Designing an antibody against a Psychrobacter transposase

The target is a transposase from Psychrobacter, possibly a single domain of it: MTKKVRTYSDEFKAEAVKKIADNNGNISATAKQLGIAMQTLSNWQNKANQGKLVGTKQYDPELMSALEEVKRLKRQLKVAEEEREILNEEG

The starting antibody Fv, numbered sequentially along each chain: VH: EVKLQESGAELVKPGASVKLSCKASGYIFTNFIMDWVKQRPGQGLEWIGNIFPLIDYTNYNEKFKNKATLTVDTSSSTAYMQLSSLTSDDSAVYYCARVGGGDGDSPHQVLDFWGQGTSVTVSS VL: DIVMTQSQKFMSTSVGDRVSITCKASQNVDEYVSWYQQKPGKSPKPLIYWASKRLTGVPDRFTGSRSGTDFTLTISNVQSEDLADYFCEQNYQSPRTFGAGTKLELK

Co-folded model of the target and the binder:
């Protein structure tokens, strides 16, 4: 099976998790129906379990906002570390 | 470890309702679909329906759509099934059973852990 | 609904024998058949999933196989603790459905 899409909409992921229940909890059969890898669908269910999947009852927007801020701070730290490394090499 | 503890046996009159409980422990309750299954003496198993607490979603076998109502209380990790308008045909043992796969490791096709069963007897 | 037919309701056996319990699906269910063991007064316990894979802790004398819509649970070297009812089940398509069961008895 060839991959058609590398990214999926949040709506598609939420519907996919719901479809697991429609299919007796059969993640393997549900993934086949959707044309995606079973591990991909399992990962979406795991994200939903953690409150990280938009459109599910457990979605936690404060958690997701905090995670985005951590990403931003990590990028800033990486840039700052690279700038310090450049200054040490010139010095 | 994983345990499903069902409520005790019920002796009820025709036309009444009964609410059965299934208390889960040893795993994260909201991560797993819970099925309910009926077994009459000398007969096979019949699937009643399931509930997925994570997304507040239920599915019913059409045969039981007007008989059974599935709910959960996530704060107590307990699943419930209410049976209404009881008749002698509702006399059976009722199981709750967990569908594997909610943790990514357990087999997702199988009903991997079952409660001990609740006997419901409808006396005429 | 998909009908799962276990044509043998009873099978007599002796300790040490090899027995095969059959189950036929009324239509394609791919590999999505499980087998359960149920002893008197107890709830079912799963043995096999995906037609042929054993759950953890299930002795290797239990094997499952598939040929099209025909599914087989084989118990080699039967032990006295294997005397029970055995049910097949499909979850390819809702509603989940079960075979009527096969009771394995001593001769």
């Amino acid at each position: 099976m060839t991959k058609k899409v590398r990214t999926y909409s949040d709506e598609f992921k939420a519907e996919a998790v719901k479809k697991i229940a429609d299919n007796n909890g059969n993640i393997s059969a549900t993934a086949k129906q959707l044309g995606i890898a079973m591990q991909t669908l399992s990962n979406w269910q795991n994200k939903a379990n953690q409150g990280k999947l938009v459109g599910t009852k457990q979605y936690d927007p404060e958690l997701m906002s905090a995670l985005e801020e951590v990403k931003r701070l990590k990028r800033q730290l990486k840039v700052a570390e690279e700038e310090r490394e450049i200054l040490n090499e010139e010095g | 470890e994983v345990k499903l503890q069902e409520s005790g046996a019920e002796l009820v009159k025709p036309g009444a309702s009964v609410k059965l409980s299934c208390k889960a422990s040893g795993y994260i309750f909201t991560n797993f679909i819970m099925d309910w299954v009926k077994q009459r003496p000398g007969q096979g198993l019949e699937w009643i329906g399931n509930i997925f607490p994570l997304i507040d979603y239920t599915n019913y076998n059409e045969k039981f759509k007007n008989k059974a109502t599935l709910t959960v209380d996530t704060s107590s990790s307990t699943a419930y099934m209410q049976l209404s308008s009881l008749t002698s045909d509702d006399s059976a043992v009722y199981y709750c059973a967990r569908v594997g796969g909610g943790d990514g490791d357990s087999p997702h096709q199988v009903l991997d852990f079952w409660g001990q069963g609740t006997s419901v007897t409808v006396s005429s | 609904d998909i009908v799962m037919t276990q044509s043998q309701k009873f099978m007599s056996t002796s300790v040490g024998d090899r027995v095969s319990i059959t189950c036929k699906a009324s239509q394609n269910v791919d590999e999505y058949v499980s087998w359960y063991q149920q002893k008197p007064g107890k709830s079912p316990k799963p043995l096999i999933y995906w037609a042929s894979k054993r759950l953890t802790g299930v002795p290797d004398r239990f094997t499952g196989s598939r040929s099209g819509t025909d599914f087989t649970l084989t118990i080699s070297n039967v032990q006295s603790e294997d005397l029970a009812d055995y049910f097949c089940e499909q979850n390819y398509q809702s509603p989940r459905t079960f075979g009527a069961g096969t009771k394995l008895e001593l001769k």

All structures and binding effects here come from computer prediction, not measurement.

Q: Heavy I33, in CDR-H1, rests against target I20 and A21. What does I33G do?

A: Predicted binding is much weaker than for the starting baseline, and no reliable binding arrangement emerges. Glycine probably leaves this hydrophobic patch of helix uncovered.

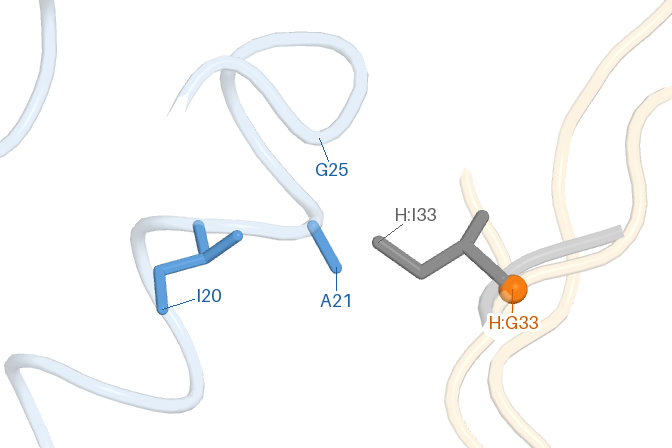
Heavy I33G overlaid on the baseline pose near target I20, A21 and G25, with the old side chain gray, the new orange and the target blue. Here and below, any dashes link polar atoms that lie close in one sampled model; the discussion ignores those that don't recur across predictions.

Q: Light R96, in CDR-L3, touches target N24 and hydrogen-bonds to its backbone. How does R96P fare?

A: The prediction is about level, so arginine stays. Proline still touches N24 without the bond, and light N91 loses contacts there. Heavy D35 and N50 gain hydrogen bonds to N24, which may compensate.

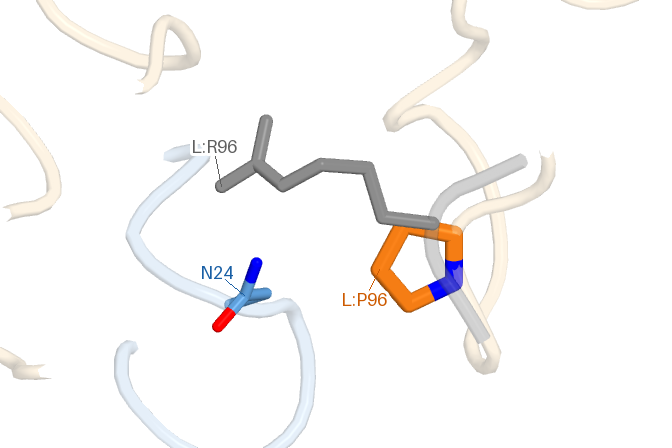
Light R96P beside target N24.

Q: Heavy L54, in CDR-H2, lies against target A48, N49 and Q58. What if it becomes charged, through L54D?

A: The design comes out far behind in the prediction, with its placement uncertain. Aspartate is costly to shield from water and probably cannot replace leucine's nonpolar fit.

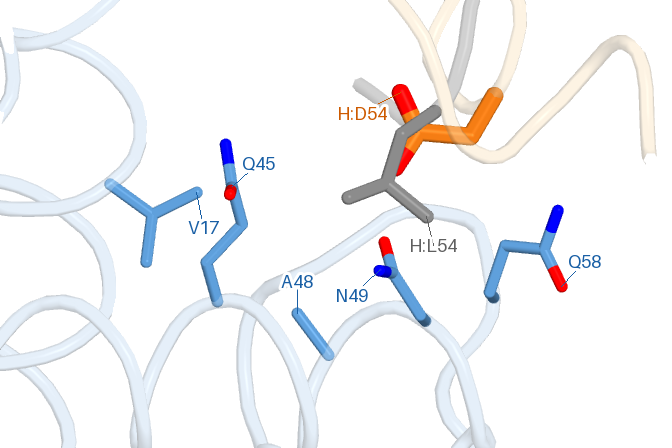
Heavy L54D overlaid on the baseline pose near target A48, N49 and Q58.

Q: Heavy G104, in CDR-H3, makes no consistent target contact. What follows from G104I?

A: The predicted effect is strongly negative, and no dependable complex forms. Lost contacts cannot explain this; a branched side chain may crowd the target or distort the loop.

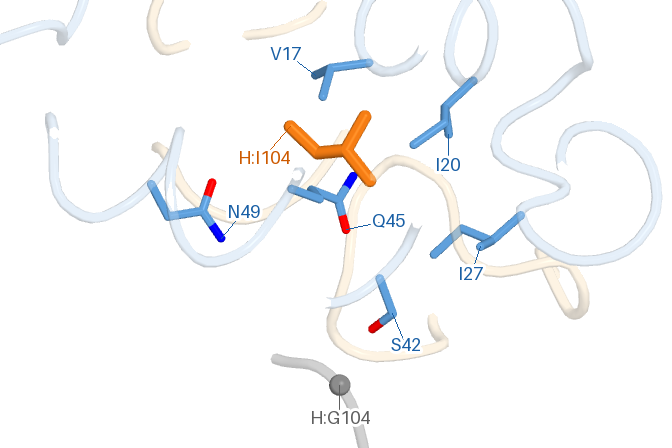
Heavy G104I overlaid on the baseline pose near target I20, I27 and Q45.

Q: Heavy N31, in CDR-H1, sits against target N49. How does the nonpolar substitution N31I compare?

A: It is predicted to bind much worse, without a settled position. A polar amide may suit the neighboring asparagine better, though the baseline shows no hydrogen bond between them.

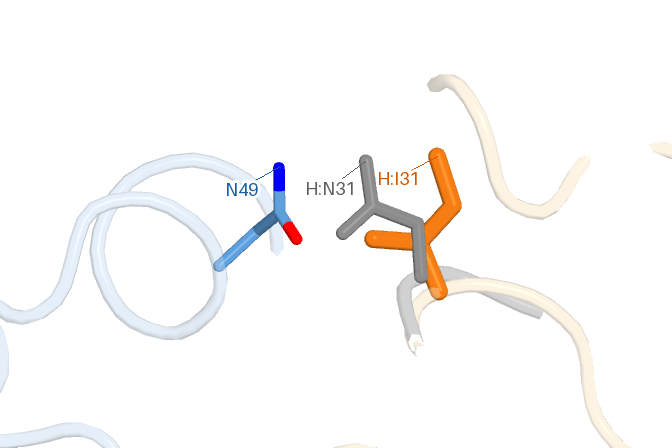
Heavy N31I beside target N49.

Q: Light S94, in CDR-L3, only grazes target D22 and N24. What happens with S94N?

A: Predicted binding is weaker, and the docking becomes uncertain. Asparagine is also polar, so its extra size may be the difficulty.

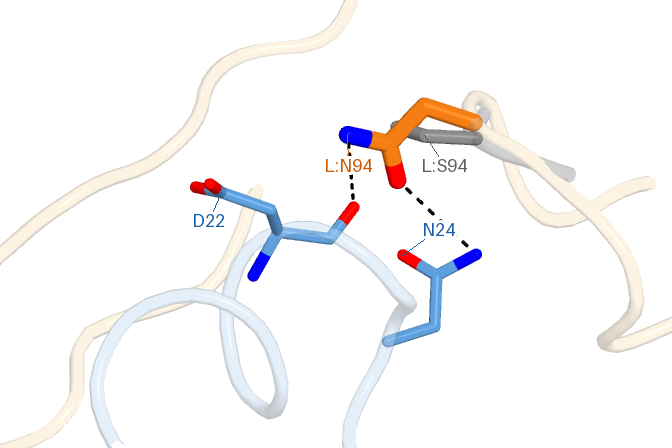
Light S94N beside target D22 and N24.

Q: Light Q93 hydrogen-bonds through its backbone to target N24. What comes of shortening it with Q93N?

A: The predicted effect is neutral, and glutamine is kept. The bond survives, probably because it depends little on the side chain.

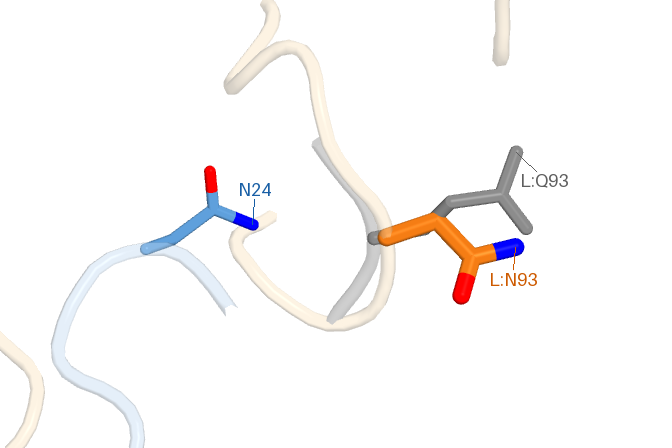
Light Q93N beside target N24.

Q: Heavy G100, in CDR-H3, has no lasting contact with the target. How does G100D turn out?

A: This design falls far behind in the prediction and finds no convincing placement. The contacts offer no explanation, but the loop may need glycine's compactness or backbone freedom.

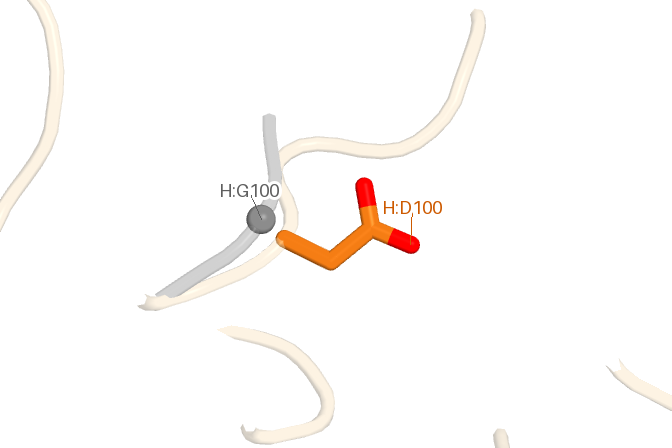
Heavy G100D overlaid on the baseline pose, with no target residue close enough to draw.

Q: Heavy G102, in the same loop, makes a backbone hydrogen bond to target N49. What does G102L change?

A: Predicted binding is much stronger, and this becomes the baseline. Leucine keeps the bond and reaches target I27, plausibly covering exposed hydrophobic surface. The loop's contacts also shift: heavy H108 leaves target I27 and S28, while heavy Q109 engages G25 and I27.

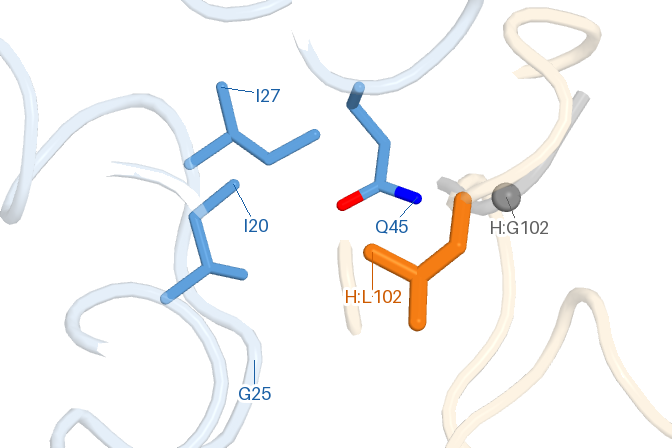
Heavy G102L among target I20, G25, I27 and Q45.

Q: Heavy N50, in CDR-H2, hydrogen-bonds to the backbone of target A21. Where does N50M land?

A: It lands far behind the new baseline in the prediction, with no trustworthy arrangement. Methionine cannot donate that bond and probably leaves a backbone oxygen without its partner.

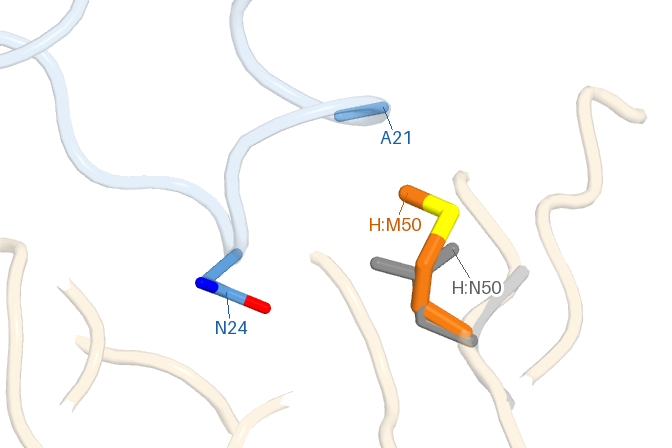
Heavy N50M overlaid on the baseline pose near target A21 and N24.

Q: Light S94 now brushes target D22, N23 and N24. How does S94I do?

A: The predicted effect is strongly negative, and the complex is poorly defined. With both asparagine and isoleucine behind serine, space seems limited here, and nonpolar bulk appears especially unsuited to these polar neighbors.

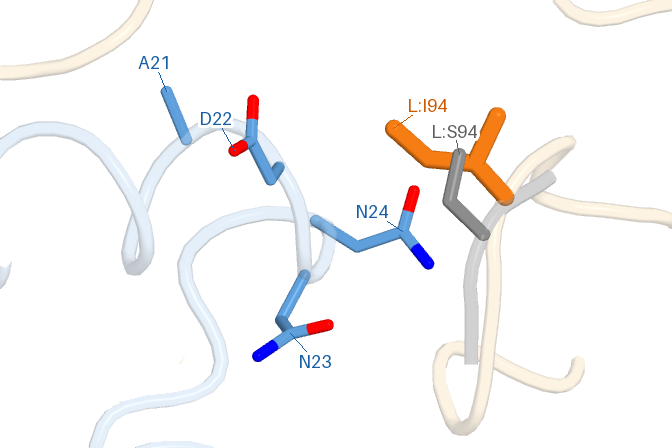
Light S94I beside target D22, N23 and N24.

Q: Heavy Q109, in CDR-H3, contacts target G25, N26 and I27 and hydrogen-bonds to the I27 backbone. What results from Q109G?

A: The design is predicted to bind better and becomes the baseline, carrying heavy G102L + Q109G. Glycine only skims target N24 and G25, but heavy L102 gains contact with target Q45, and heavy L54 forms a backbone-to-backbone hydrogen bond with target K57. Removing the side chain may let the surrounding loops seat more closely.

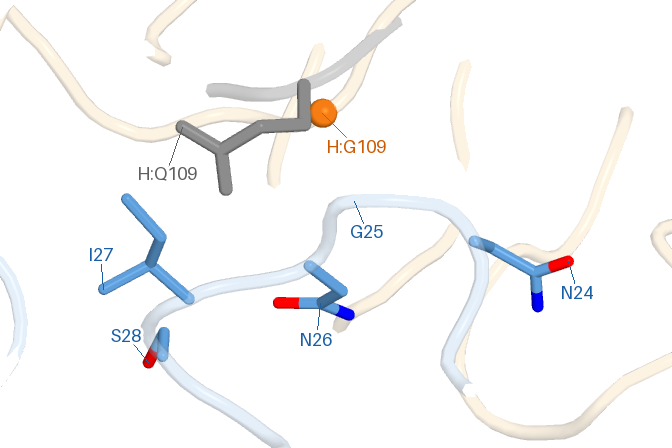
Heavy Q109G beside target N24, G25, N26 and I27.

Q: Besides that bond to K57, heavy L54 now touches target A48, N49 and T56. What is the effect of L54W?

A: Predicted binding is much weaker. Tryptophan retains A48 and N49, reaches Q58 and hydrogen-bonds to N49, but the K57 bond disappears and both it and heavy I55 are out of contact with T56. Together with L54D, this suggests a site suited to a medium-sized nonpolar side chain.

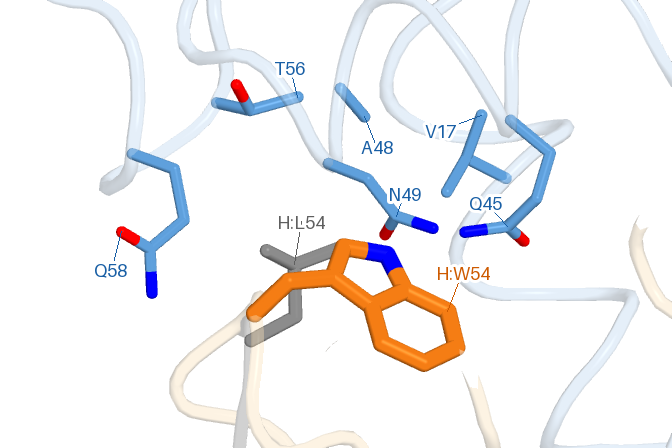
Heavy L54W among target A48, N49, T56 and Q58.

Q: Heavy V99, at the base of CDR-H3, lightly touches target N24 and G25. What about V99P?

A: It comes out behind in the prediction. Proline still grazes N24, and heavy L102 gains target S42 and N46, but the bonds from heavy T30 to target Q58 and heavy L54 to target K57 vanish. A stiffer loop base may shift the whole interface.

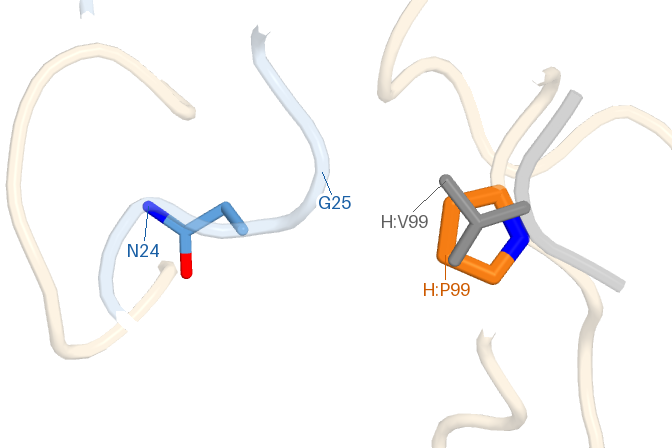
Heavy V99P beside target N24 and G25.

Q: Heavy N59, in CDR-H2, hydrogen-bonds to the backbone of target A21. How does N59E compare?

A: The design is predicted to bind much worse, and its position is unresolved. Charged glutamate cannot donate a hydrogen bond to a backbone oxygen, and nearby target D22 may repel it.

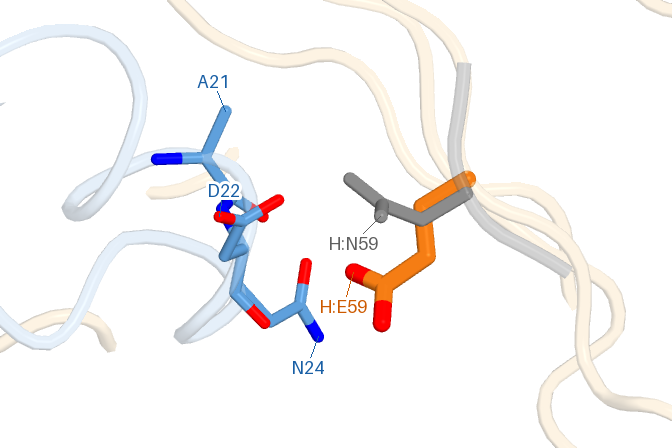
Heavy N59E near target A21, D22 and N24.

Q: Heavy L102 lies against target I27 and Q45, with its backbone bonded to N49. What does L102Y bring?

A: The predicted effect is strongly negative. Tyrosine keeps only I27, and heavy L54 loses its bond to target K57. The site seems to reward leucine's bulk over glycine while accommodating a long, rigid ring poorly.

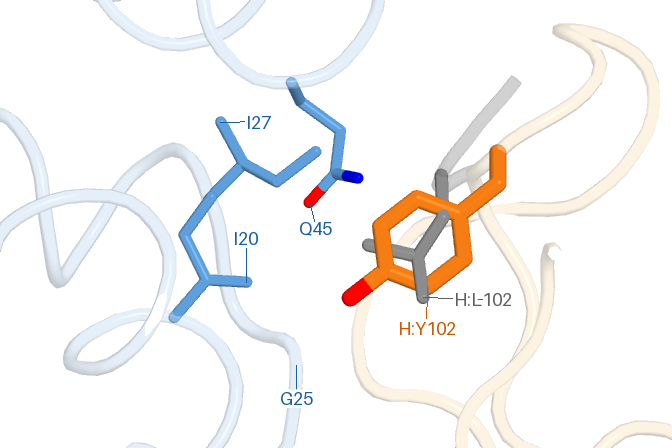
Heavy L102Y among target I20, G25, I27 and Q45.

Q: Heavy F52, in CDR-H2, covers target A21 and Q45. How does F52L fare?

A: Predicted binding is about unchanged, so phenylalanine remains. Leucine keeps A21 but not Q45, and the antibody's bonds to target K57 and Q58 are lost. New contacts from heavy H108 to target N26, I27 and S28 may offset this.

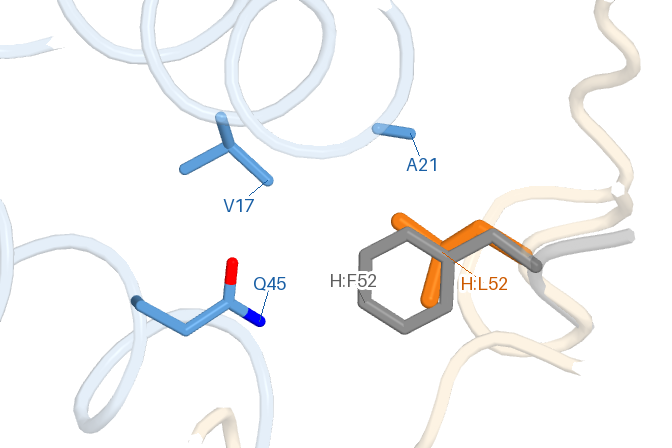
Heavy F52L near target V17, A21 and Q45.

Q: Heavy I55, in CDR-H2, nestles against target K18 and T56. What happens with I55R?

A: It is predicted to bind worse. Arginine hydrogen-bonds to target Q45 and N49 instead, while heavy F52 loses target A21 and Q45. The new polar bonds apparently do not repay the lost packing, and K18's positive charge may push arginine away.

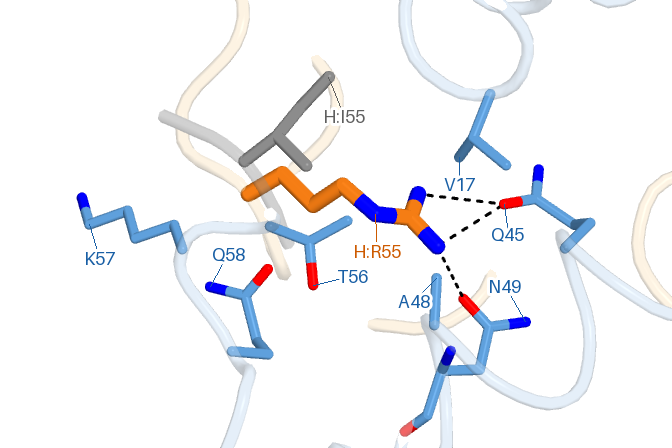
Heavy I55R near target Q45, N49, T56 and K57.

The best design overall carries heavy G102L + Q109G. Its predicted binding is much stronger than the starting antibody's, with moderate confidence in the modelled interface.

Its sequence is: VH: EVKLQESGAELVKPGASVKLSCKASGYIFTNFIMDWVKQRPGQGLEWIGNIFPLIDYTNYNEKFKNKATLTVDTSSSTAYMQLSSLTSDDSAVYYCARVGGLDGDSPHGVLDFWGQGTSVTVSS VL: DIVMTQSQKFMSTSVGDRVSITCKASQNVDEYVSWYQQKPGKSPKPLIYWASKRLTGVPDRFTGSRSGTDFTLTISNVQSEDLADYFCEQNYQSPRTFGAGTKLELK

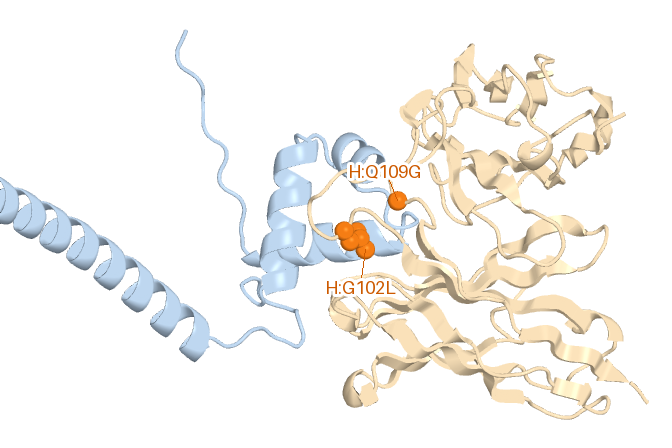
The final complex, with the target pale blue, the antibody pale orange and the substituted positions as orange spheres.

Against this target, the predictions favor nonpolar side chains of fitting size: heavy I33 on target A21, heavy L54 against A48, N49 and T56, heavy I55 against K18 and T56, and heavy L102 on I27 and Q45. Heavy 52 accepts phenylalanine or leucine. They also favor hydrogen-bond donors at heavy N50 and N59 for the target's A21 backbone, and polar asparagine at heavy 31.

Small residues are preferred at heavy G100, G104 and G109 and light S94, while light 93 and 96 tolerate the substitutions tried. Other modelled contacts remain untested by substitution, including heavy Y57 with target D22, light Y32 and N91 around target N24 to A29, and the salt bridges from light D30 and E31 to target K32.

The predictions argue against large rings at heavy 54 and 102, the charges tried at heavy 54, 55, 59 and 100, and proline at heavy 99. A new hydrogen bond is not enough when the surrounding fit suffers, and even a residue with little target contact may need to stay small.